Designing an antibody against an L7Ae family protein

Let us begin with an asparagine. It sits on a helix of our target, a ribosomal L7Ae/L30e/S12e/Gadd45 family protein from Nitrososphaerota, and its amide can both donate and accept hydrogen bonds. Our binder is an antibody Fv. Every structure and binding outcome here comes from computational prediction, and none has been measured.

The target, possibly one domain of the full protein: MSKLLAKTLKDAVREKRLVTGARQVMNTAGDSSLVVLSDPNNVALSHKTSESAEKAKVPVMRYGGTSVALGKLCGLQFRVSALAIMGVDDSMVQSIIKENE

The starting antibody: VH: QVQLQESGPGLVAPSQSLSITCTVSGFSLTDYAVNWVRQPPGKGLEWLGMILVDGTTNYNSALKSRLSISKDNSKSQVFLKMNSLHTDDTARYYCARGVMPKFKYWGQGTTLTVSS VL: DIVLTQSPASLSASVGETVTITCRASGNIDKQLAWYQQKQGKSPQLLVYYASKLADGVPSRFSGSGSGTQYSLKINSLQPEDFGSYYCQHGDLTSTTFGGGTKLEIK

The predicted pose of the binder on its target:
Amino acid sequence: MSKLLAKTLKDAVREKRLVTGARQVMNTAGDSSLVVLSDPNNVALSHKTSESAEKAKVPVMRYGGTSVALGKLCGLQFRVSALAIMGVDDSMVQSIIKENE
Amino acid sequence: QVQLQESGPGLVAPSQSLSITCTVSGFSLTDYAVNWVRQPPGKGLEWLGMILVDGTTNYNSALKSRLSISKDNSKSQVFLKMNSLHTDDTARYYCARGVMPKFKYWGQGTTLTVSS
Amino acid sequence: DIVLTQSPASLSASVGETVTITCRASGNIDKQLAWYQQKQGKSPQLLVYYASKLADGVPSRFSGSGSGTQYSLKINSLQPEDFGSYYCQHGDLTSTTFGGGTKLEIK
Repeated sequence: MSKLLAKTLKDAVREKRLVTGARQVMNTAGDSSLVVLSDPNNVALSHKTSESAEKAKVPVMRYGGTSVALGKLCGLQFRVSALAIMGVDDSMVQSIIKENE
Repeated sequence: QVQLQESGPGLVAPSQSLSITCTVSGFSLTDYAVNWVRQPPGKGLEWLGMILVDGTTNYNSALKSRLSISKDNSKSQVFLKMNSLHTDDTARYYCARGVMPKFKYWGQGTTLTVSS
Repeated sequence: DIVLTQSPASLSASVGETVTITCRASGNIDKQLAWYQQKQGKSPQLLVYYASKLADGVPSRFSGSGSGTQYSLKINSLQPEDFGSYYCQHGDLTSTTFGGGTKLEIK
């Protein structure tokens, strides 16, 4: 389990810097610090979101657990197939990515 | 080299309609949301509305009945339309890229005067 | 819904002084607040976002702080180029509002 990711997600929820839901993530990916995807079966939306994030040079990370597990990691009562985290320093983003590798 | 540039009619009579265009470069409207903000002479900033990547629009509730925001992704243009103009609508109109509390890029603005 | 009240509406200060501008929200905004500088005849420029995060290229003499309903922008060691107007902004995915502004004049 990623300790940096878990802390970052919980802080973002508390500070309302977390965007969840496939459509809202697509609408905000370019302005975000990190996009996290947990559901590979939604290929079209996952591809569009990743494309937009890549154009904006925003890292996209795939969470290794289920969408239910990612929702729990955020402390939410629903599954999360996609999220965008706002306002995270580049160095912290890189640390999160390395921790999840 | 992100740029936004507003263009509009400059002078419009009361009760007429306004159309202002924001032309963007250095980024795609398929990747970023755009906002409209106005500033009357000598006064503060007032948010008018936004258009999101997917085309969803949100408006200032006090002005919603008179506003329409649309875009043409292929032309890199965002449009603000406002009906039933009053002299109070005299202001500098800006477009700005961003969401939430982070409008990083602004156009230089265009002045609209509403006068008979 | 959210109303932002800035104070003071104007202030004068000397070069080298430290000044603080405040922004009070009508309800808890959970640090979803930005600060902008606007020089006469120019577009606003982002200084601070998410209450305390300094935008790229902004001098470190600027800092933001606050939580809940109370937020501040502090300018240490005021420089001549710092005069102008300052605006706080609250925004989420559906709406945005600005404070009324603070005019900073250099003595």

Antibody residues carry H: for the heavy chain or L: for the light, and target residues have no prefix. Numbering is sequential along each chain.

That asparagine is N27, and at the outset H:L52, H:V53 and H:D54 of CDR-H2 gather around it. CDR-H1 lies against G30, D31 and S52, while CDR-H3 reaches V19, D31 and M86. The light chain meets E15 through R17, along with Q24, T28, M86 and G87. We compare each mutant with the parent, meaning the best design so far.

1. H:V53E is predicted to destabilize the complex severely. In the parent, this CDR-H2 valine rests against N27 and hydrogen-bonds to it through the backbone. The mutant cannot be placed reliably on the target, so we have no new contacts to read. Perhaps a charged carboxylate is costly to shield from water at this spot. We keep the valine.

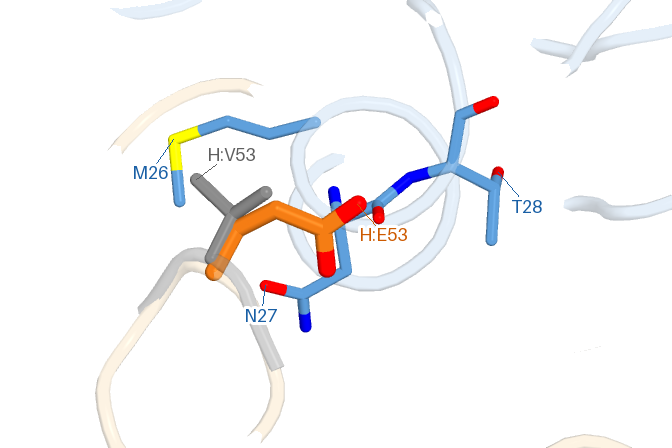
H:V53E near M26, N27 and T28, with the mutant laid onto the parent's pose, the old side chain gray, the new one orange and target residues blue. The close-ups each come from a single predicted structure, whose polar contacts are dashed; the discussion ignores those that don't recur across predictions.

2. With H:R97P, predicted binding is greatly reduced. The arginine, at the base of CDR-H3, only grazes D31, and the proline makes no lasting contact. The antibody shifts: H:M100 gains R17 and G87 and the H:A33 backbone bonds to D31, but H:D31 leaves S52 and H:Y32 leaves D31. Proline's rigid backbone may reshape the loop and disturb its neighbors. The parent stands.

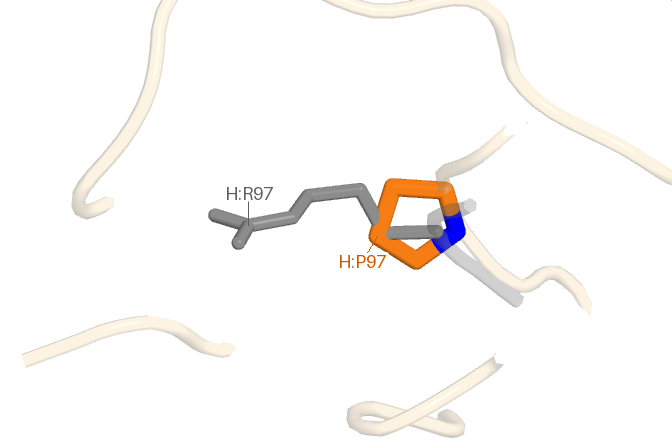
H:R97P, with the parent laid onto the new pose and no target residue near enough to draw.

3. Combining H:V53N, H:D54Q and L:K31R gives a far poorer predicted binder. In the parent, H:V53 and H:D54 hold N27, H:D54 forms a salt bridge with R23, and L:K31 forms one with E15. Again, no dependable pose emerges. Making the valine polar and removing the aspartate's charge are both plausible causes, but we cannot separate the three edits. None is kept.

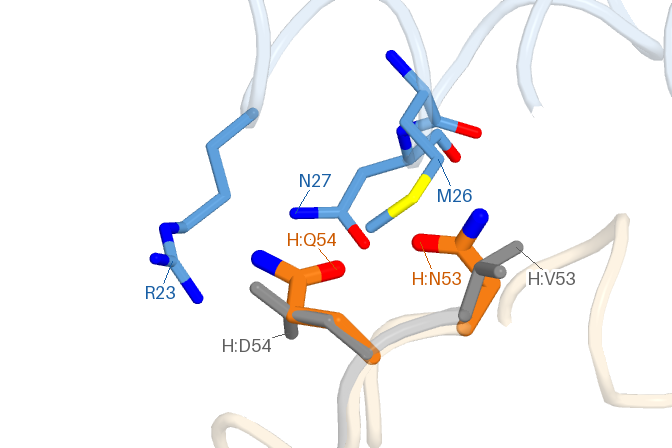
H:V53N and H:D54Q near R23, M26 and N27, with the mutant laid onto the parent's pose.

4. H:Y32H is predicted to improve binding. The CDR-H1 tyrosine lies against G30 and D31. Histidine preserves that packing and adds a hydrogen bond to D31, a natural partner for an imidazole ring. Nearby, the H:A33 backbone also bonds to D31, and H:T30 bonds to K55. The smaller ring probably lets the loop settle into a better polar fit. This mutant becomes the parent.

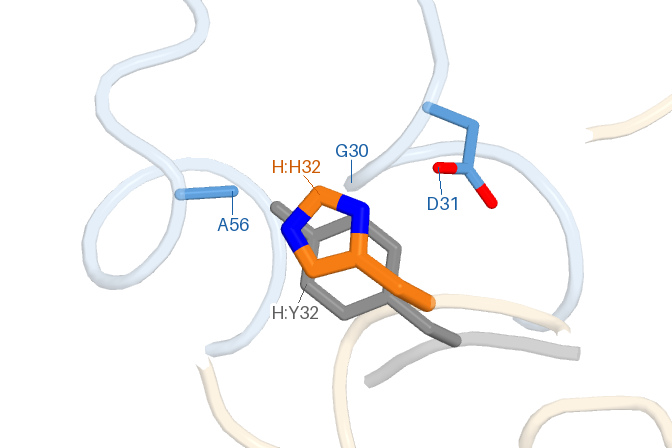
H:Y32H with G30, D31 and A56.

5. H:L52W is predicted to stabilize the complex. Where the CDR-H2 leucine touches N27 alone, the broad indole covers T28 as well. H:V99 also gains M86, although L:K31 stops packing against E15 and L:L93 against Q24. Wider coverage of the helix may outweigh those losses in this parent. We carry the tryptophan forward.

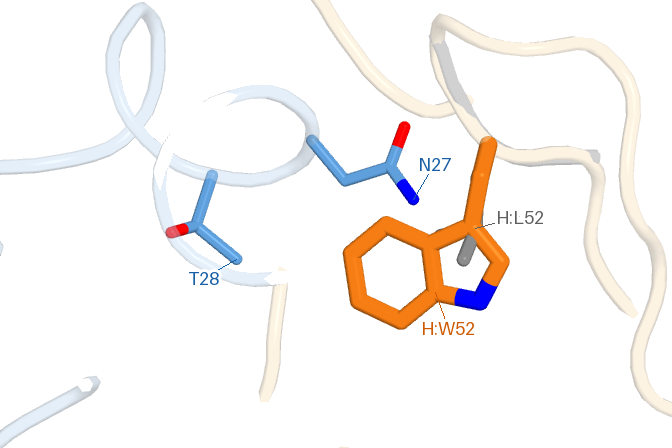
H:L52W with N27 and T28.

6. After H:D31I, predicted binding is essentially unchanged. By now this CDR-H1 aspartate touches both S52 and K55, with a hydrogen bond to the first and a salt bridge to the second. Isoleucine keeps only the packing against K55, and H:T30 loses its bond to that lysine. Such polar links may be worth little when water competes for them. The aspartate stays.

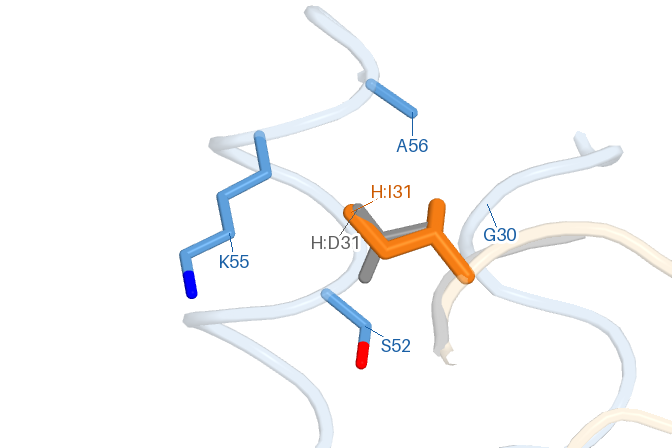
H:D31I with G30, S52, K55 and A56.

7. H:V53P is predicted to impair binding. Proline leans on N27 just as valine does in this parent, and the light chain even gains packing, with L:K31 on E15 and L:Y49 on G87. The contacts do not explain the decline. We stay with valine.

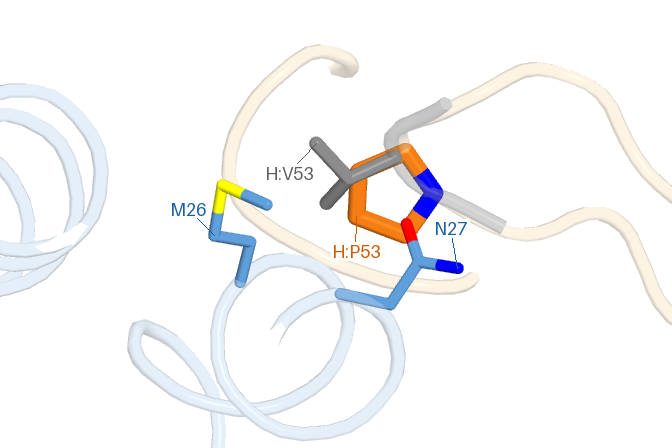
H:V53P with M26 and N27.

8. L:D30K leaves predicted binding about where it is. The CDR-L1 aspartate sits against E15 and K16 and forms a salt bridge with K16. Lysine gives up the bridge but still touches both. With an acid and a base side by side on the target, neither charge seems to have an advantage. The edit is not adopted.

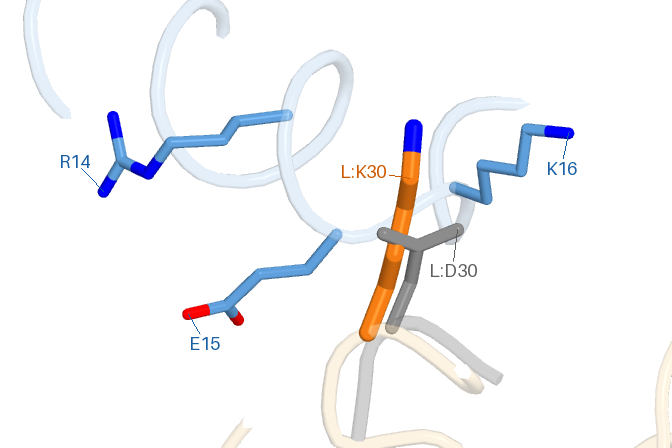
L:D30K with R14, E15 and K16.

9. With H:T30G, predicted binding is also about the same. The threonine's hydrogen bond to K55 disappears, the glycine merely brushes S52, and H:D31 loses its salt bridge to K55. Once more, polar contacts with this lysine look dispensable. We keep the parent.

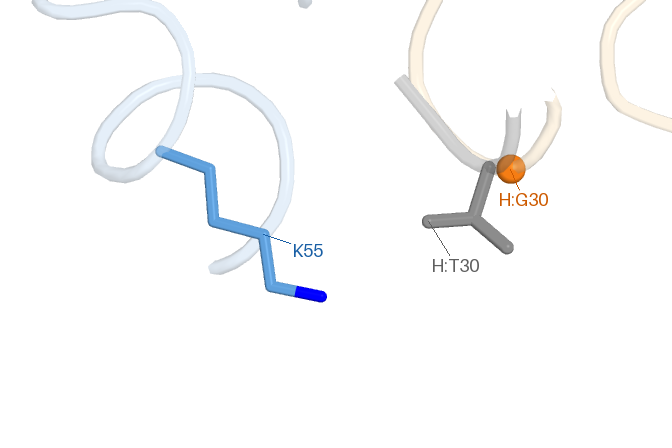
H:T30G with K55.

10. Together, H:H32Y, H:W52L and H:K104Q are predicted to destabilize the complex. The restored tyrosine reaches A56 and bonds to the G30 backbone, but the hydrogen bonds from H:H32 and H:A33 to D31 are gone. Leucine gives up T28, and H:V99 loses M86, while the light chain gains K16, Q24 and T28. Neither residue at H:104 holds a contact. Undoing two earlier gains is the likely cause, though we cannot apportion the loss. All three edits are dropped.

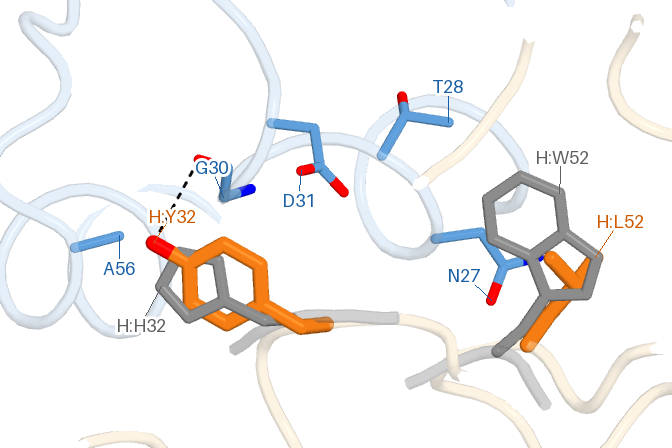
H:H32Y and H:W52L with N27, T28, G30, D31 and A56.

11. H:D31Y makes no appreciable difference to predicted binding. Tyrosine lies against S52 and K55 without the aspartate's hydrogen bond or salt bridge, and H:T30 again lets go of K55. An acid, a branched hydrocarbon and an aromatic ring now perform alike here, which suggests a tolerant position. The parent is retained.

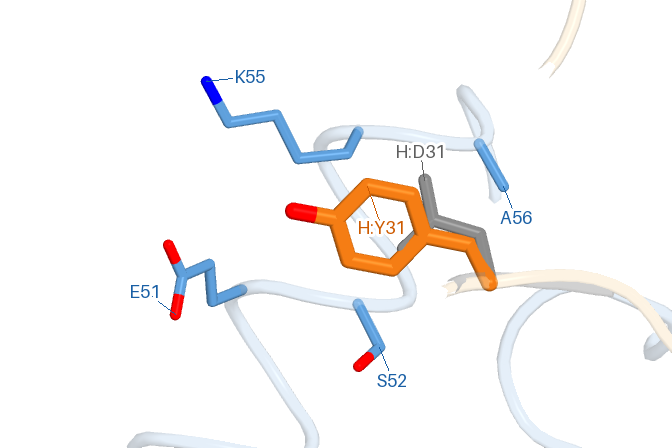
H:D31Y with E51, S52, K55 and A56.

12. L:Q32T yields a poorer predicted binder. This CDR-L1 glutamine hydrogen-bonds to the backbone of K16, whereas threonine hardly reaches E15 or K16. Both side chains are polar, so the likely issue is length: the shorter one cannot span the gap. We keep the glutamine.

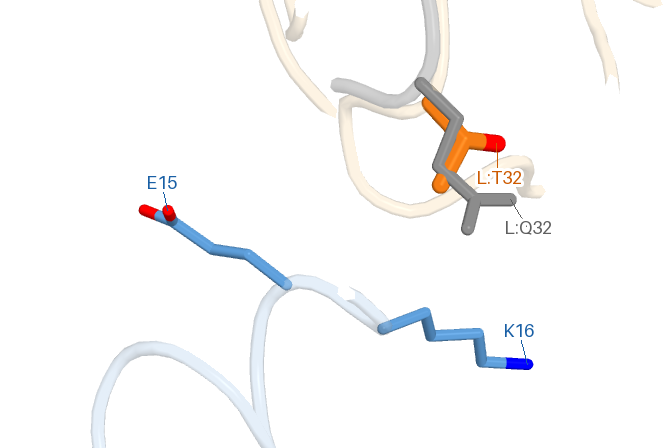
L:Q32T with E15 and K16.

13. The combination of H:D31I, H:V53P and L:D30G is predicted to improve binding. Isoleucine rests on S52 and K55, with the polar links there lost, and proline stays against N27. Glycine gives up the salt bridge to K16 and scarcely touches the target. Beside it, L:K31 trades its salt bridge with E15 for packing and a backbone-to-backbone hydrogen bond, and L:Q32 packs against K16.

Recall that the isoleucine alone is neutral and the proline alone is unfavorable. Glycine may let CDR-L1 nestle closer, but it is not tested alone, so the credit belongs to the combination. All three edits enter the parent.

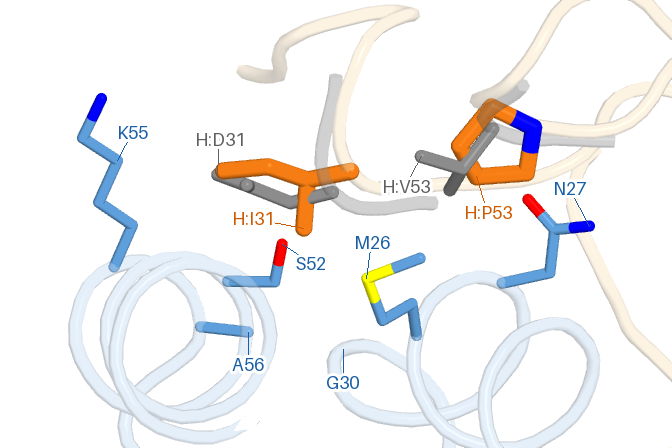
H:D31I and H:V53P with M26, N27, G30, S52, K55 and A56.

14. With H:P53I, predicted binding is effectively unchanged. Isoleucine keeps N27 and extends to M26, which H:D54 now touches too. The added contact brings no clear benefit, and this parent apparently does not depend on proline's ring. The proline remains.

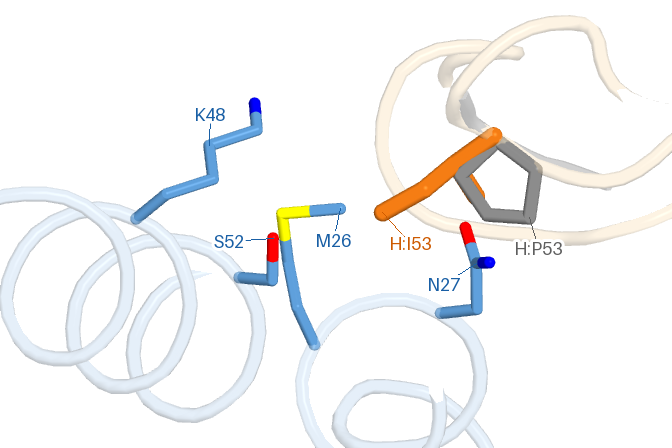
H:P53I with M26, N27, K48 and S52.

15. H:W52L, this time by itself, leaves predicted binding about level. Leucine holds N27 and loses T28. So the tryptophan's earlier advantage seems to depend on the rest of the antibody, and covering T28 is not essential in this parent. We retain the tryptophan.

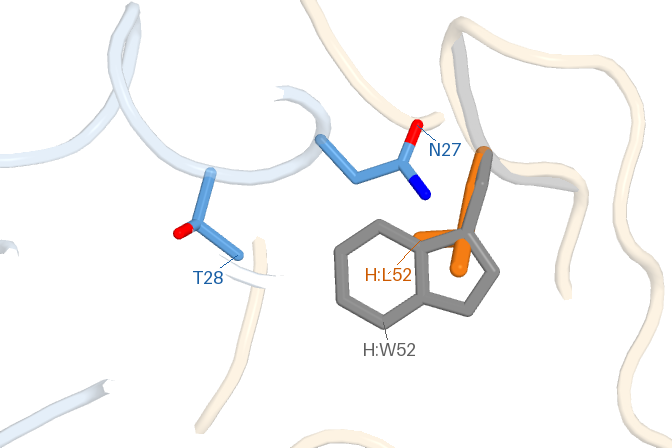
H:W52L with N27 and T28.

16. H:I31F, L:N28D and L:Y50R together are predicted to impair binding severely. Phenylalanine keeps the contacts with S52 and K55, and L:28 goes from grazing K16 to no lasting contact. In CDR-L2, the tyrosine spans R17, M86 and G87. Arginine bridges to E15 and bonds to the G87 backbone, but abandons M86 and brings a positive charge close to R17.

Elsewhere, H:M100 gains R17, while L:K31 loses its hold on E15 and H:D54 its salt bridge to R23. Repulsion and lost aromatic packing make the arginine the leading suspect, although it is not isolated. The parent stands.

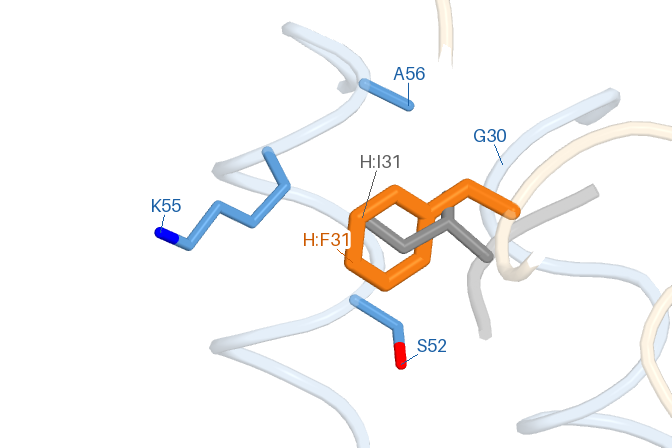
H:I31F with G30, S52, K55 and A56.

17. For H:D54E, predicted binding is reduced. Glutamate preserves the salt bridge to R23 and its backbone bond to N27, but loses the aspartate's side-chain hydrogen bond to N27. The pose shifts, with L:Q32 moving onto R17 and G87 and L:Y50 onto V88, while H:I31 leaves S52 and L:K31 leaves E15. One extra methylene seems to spoil the fit to R23 and N27 together. We keep the aspartate.

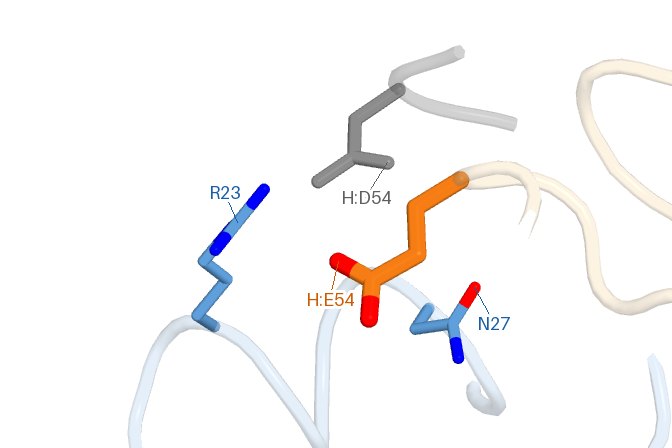
H:D54E with R23 and N27.

The best design overall is therefore mutant 13, which carries H:D31I, H:Y32H, H:L52W, H:V53P and L:D30G. It is a far better predicted binder than the starting antibody, and its interface is modelled with confidence.

Its sequence: VH: QVQLQESGPGLVAPSQSLSITCTVSGFSLTIHAVNWVRQPPGKGLEWLGMIWPDGTTNYNSALKSRLSISKDNSKSQVFLKMNSLHTDDTARYYCARGVMPKFKYWGQGTTLTVSS VL: DIVLTQSPASLSASVGETVTITCRASGNIGKQLAWYQQKQGKSPQLLVYYASKLADGVPSRFSGSGSGTQYSLKINSLQPEDFGSYYCQHGDLTSTTFGGGTKLEIK

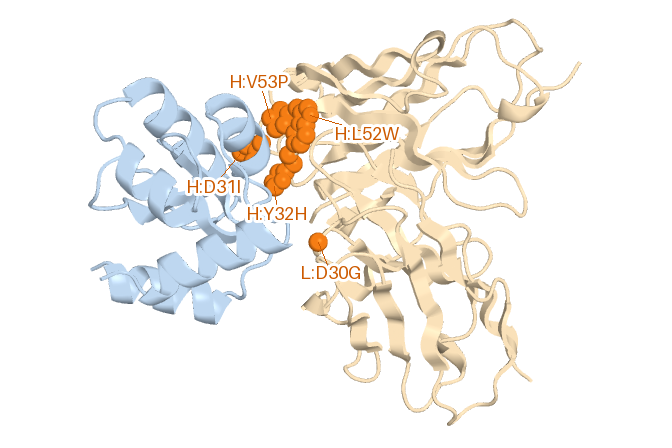
The final complex, with the target pale blue, the antibody pale orange and the side chains that differ from the start as orange spheres.

So what does this target want? Around N27, the predictions favor aspartate at H:54, with the length to engage both R23 and N27, and a nonpolar side chain at H:53, where proline's value depends on context. At H:52, tryptophan helps in one parent and matches leucine in another. The target's D31 is best served by a ring that can hydrogen-bond to it, histidine at H:32.

On the light chain, the predictions favor the reach of glutamine at L:32 toward the K16 backbone and, less certainly, tyrosine at L:50 across R17, M86 and G87. Glycine at L:30 belongs to the best combination. H:V99 and H:M100 on M86, L:K53 paired with D89, and L:L93 on V19 and Q24 complete the modelled interface, though none is varied here.

Polar contacts to S52 and K55, and the salt bridge to K16, appear optional. The predictions argue against glutamate at H:53 or H:54, proline at H:97, a shorter side chain at L:32 and, tentatively, a positive charge beside R17.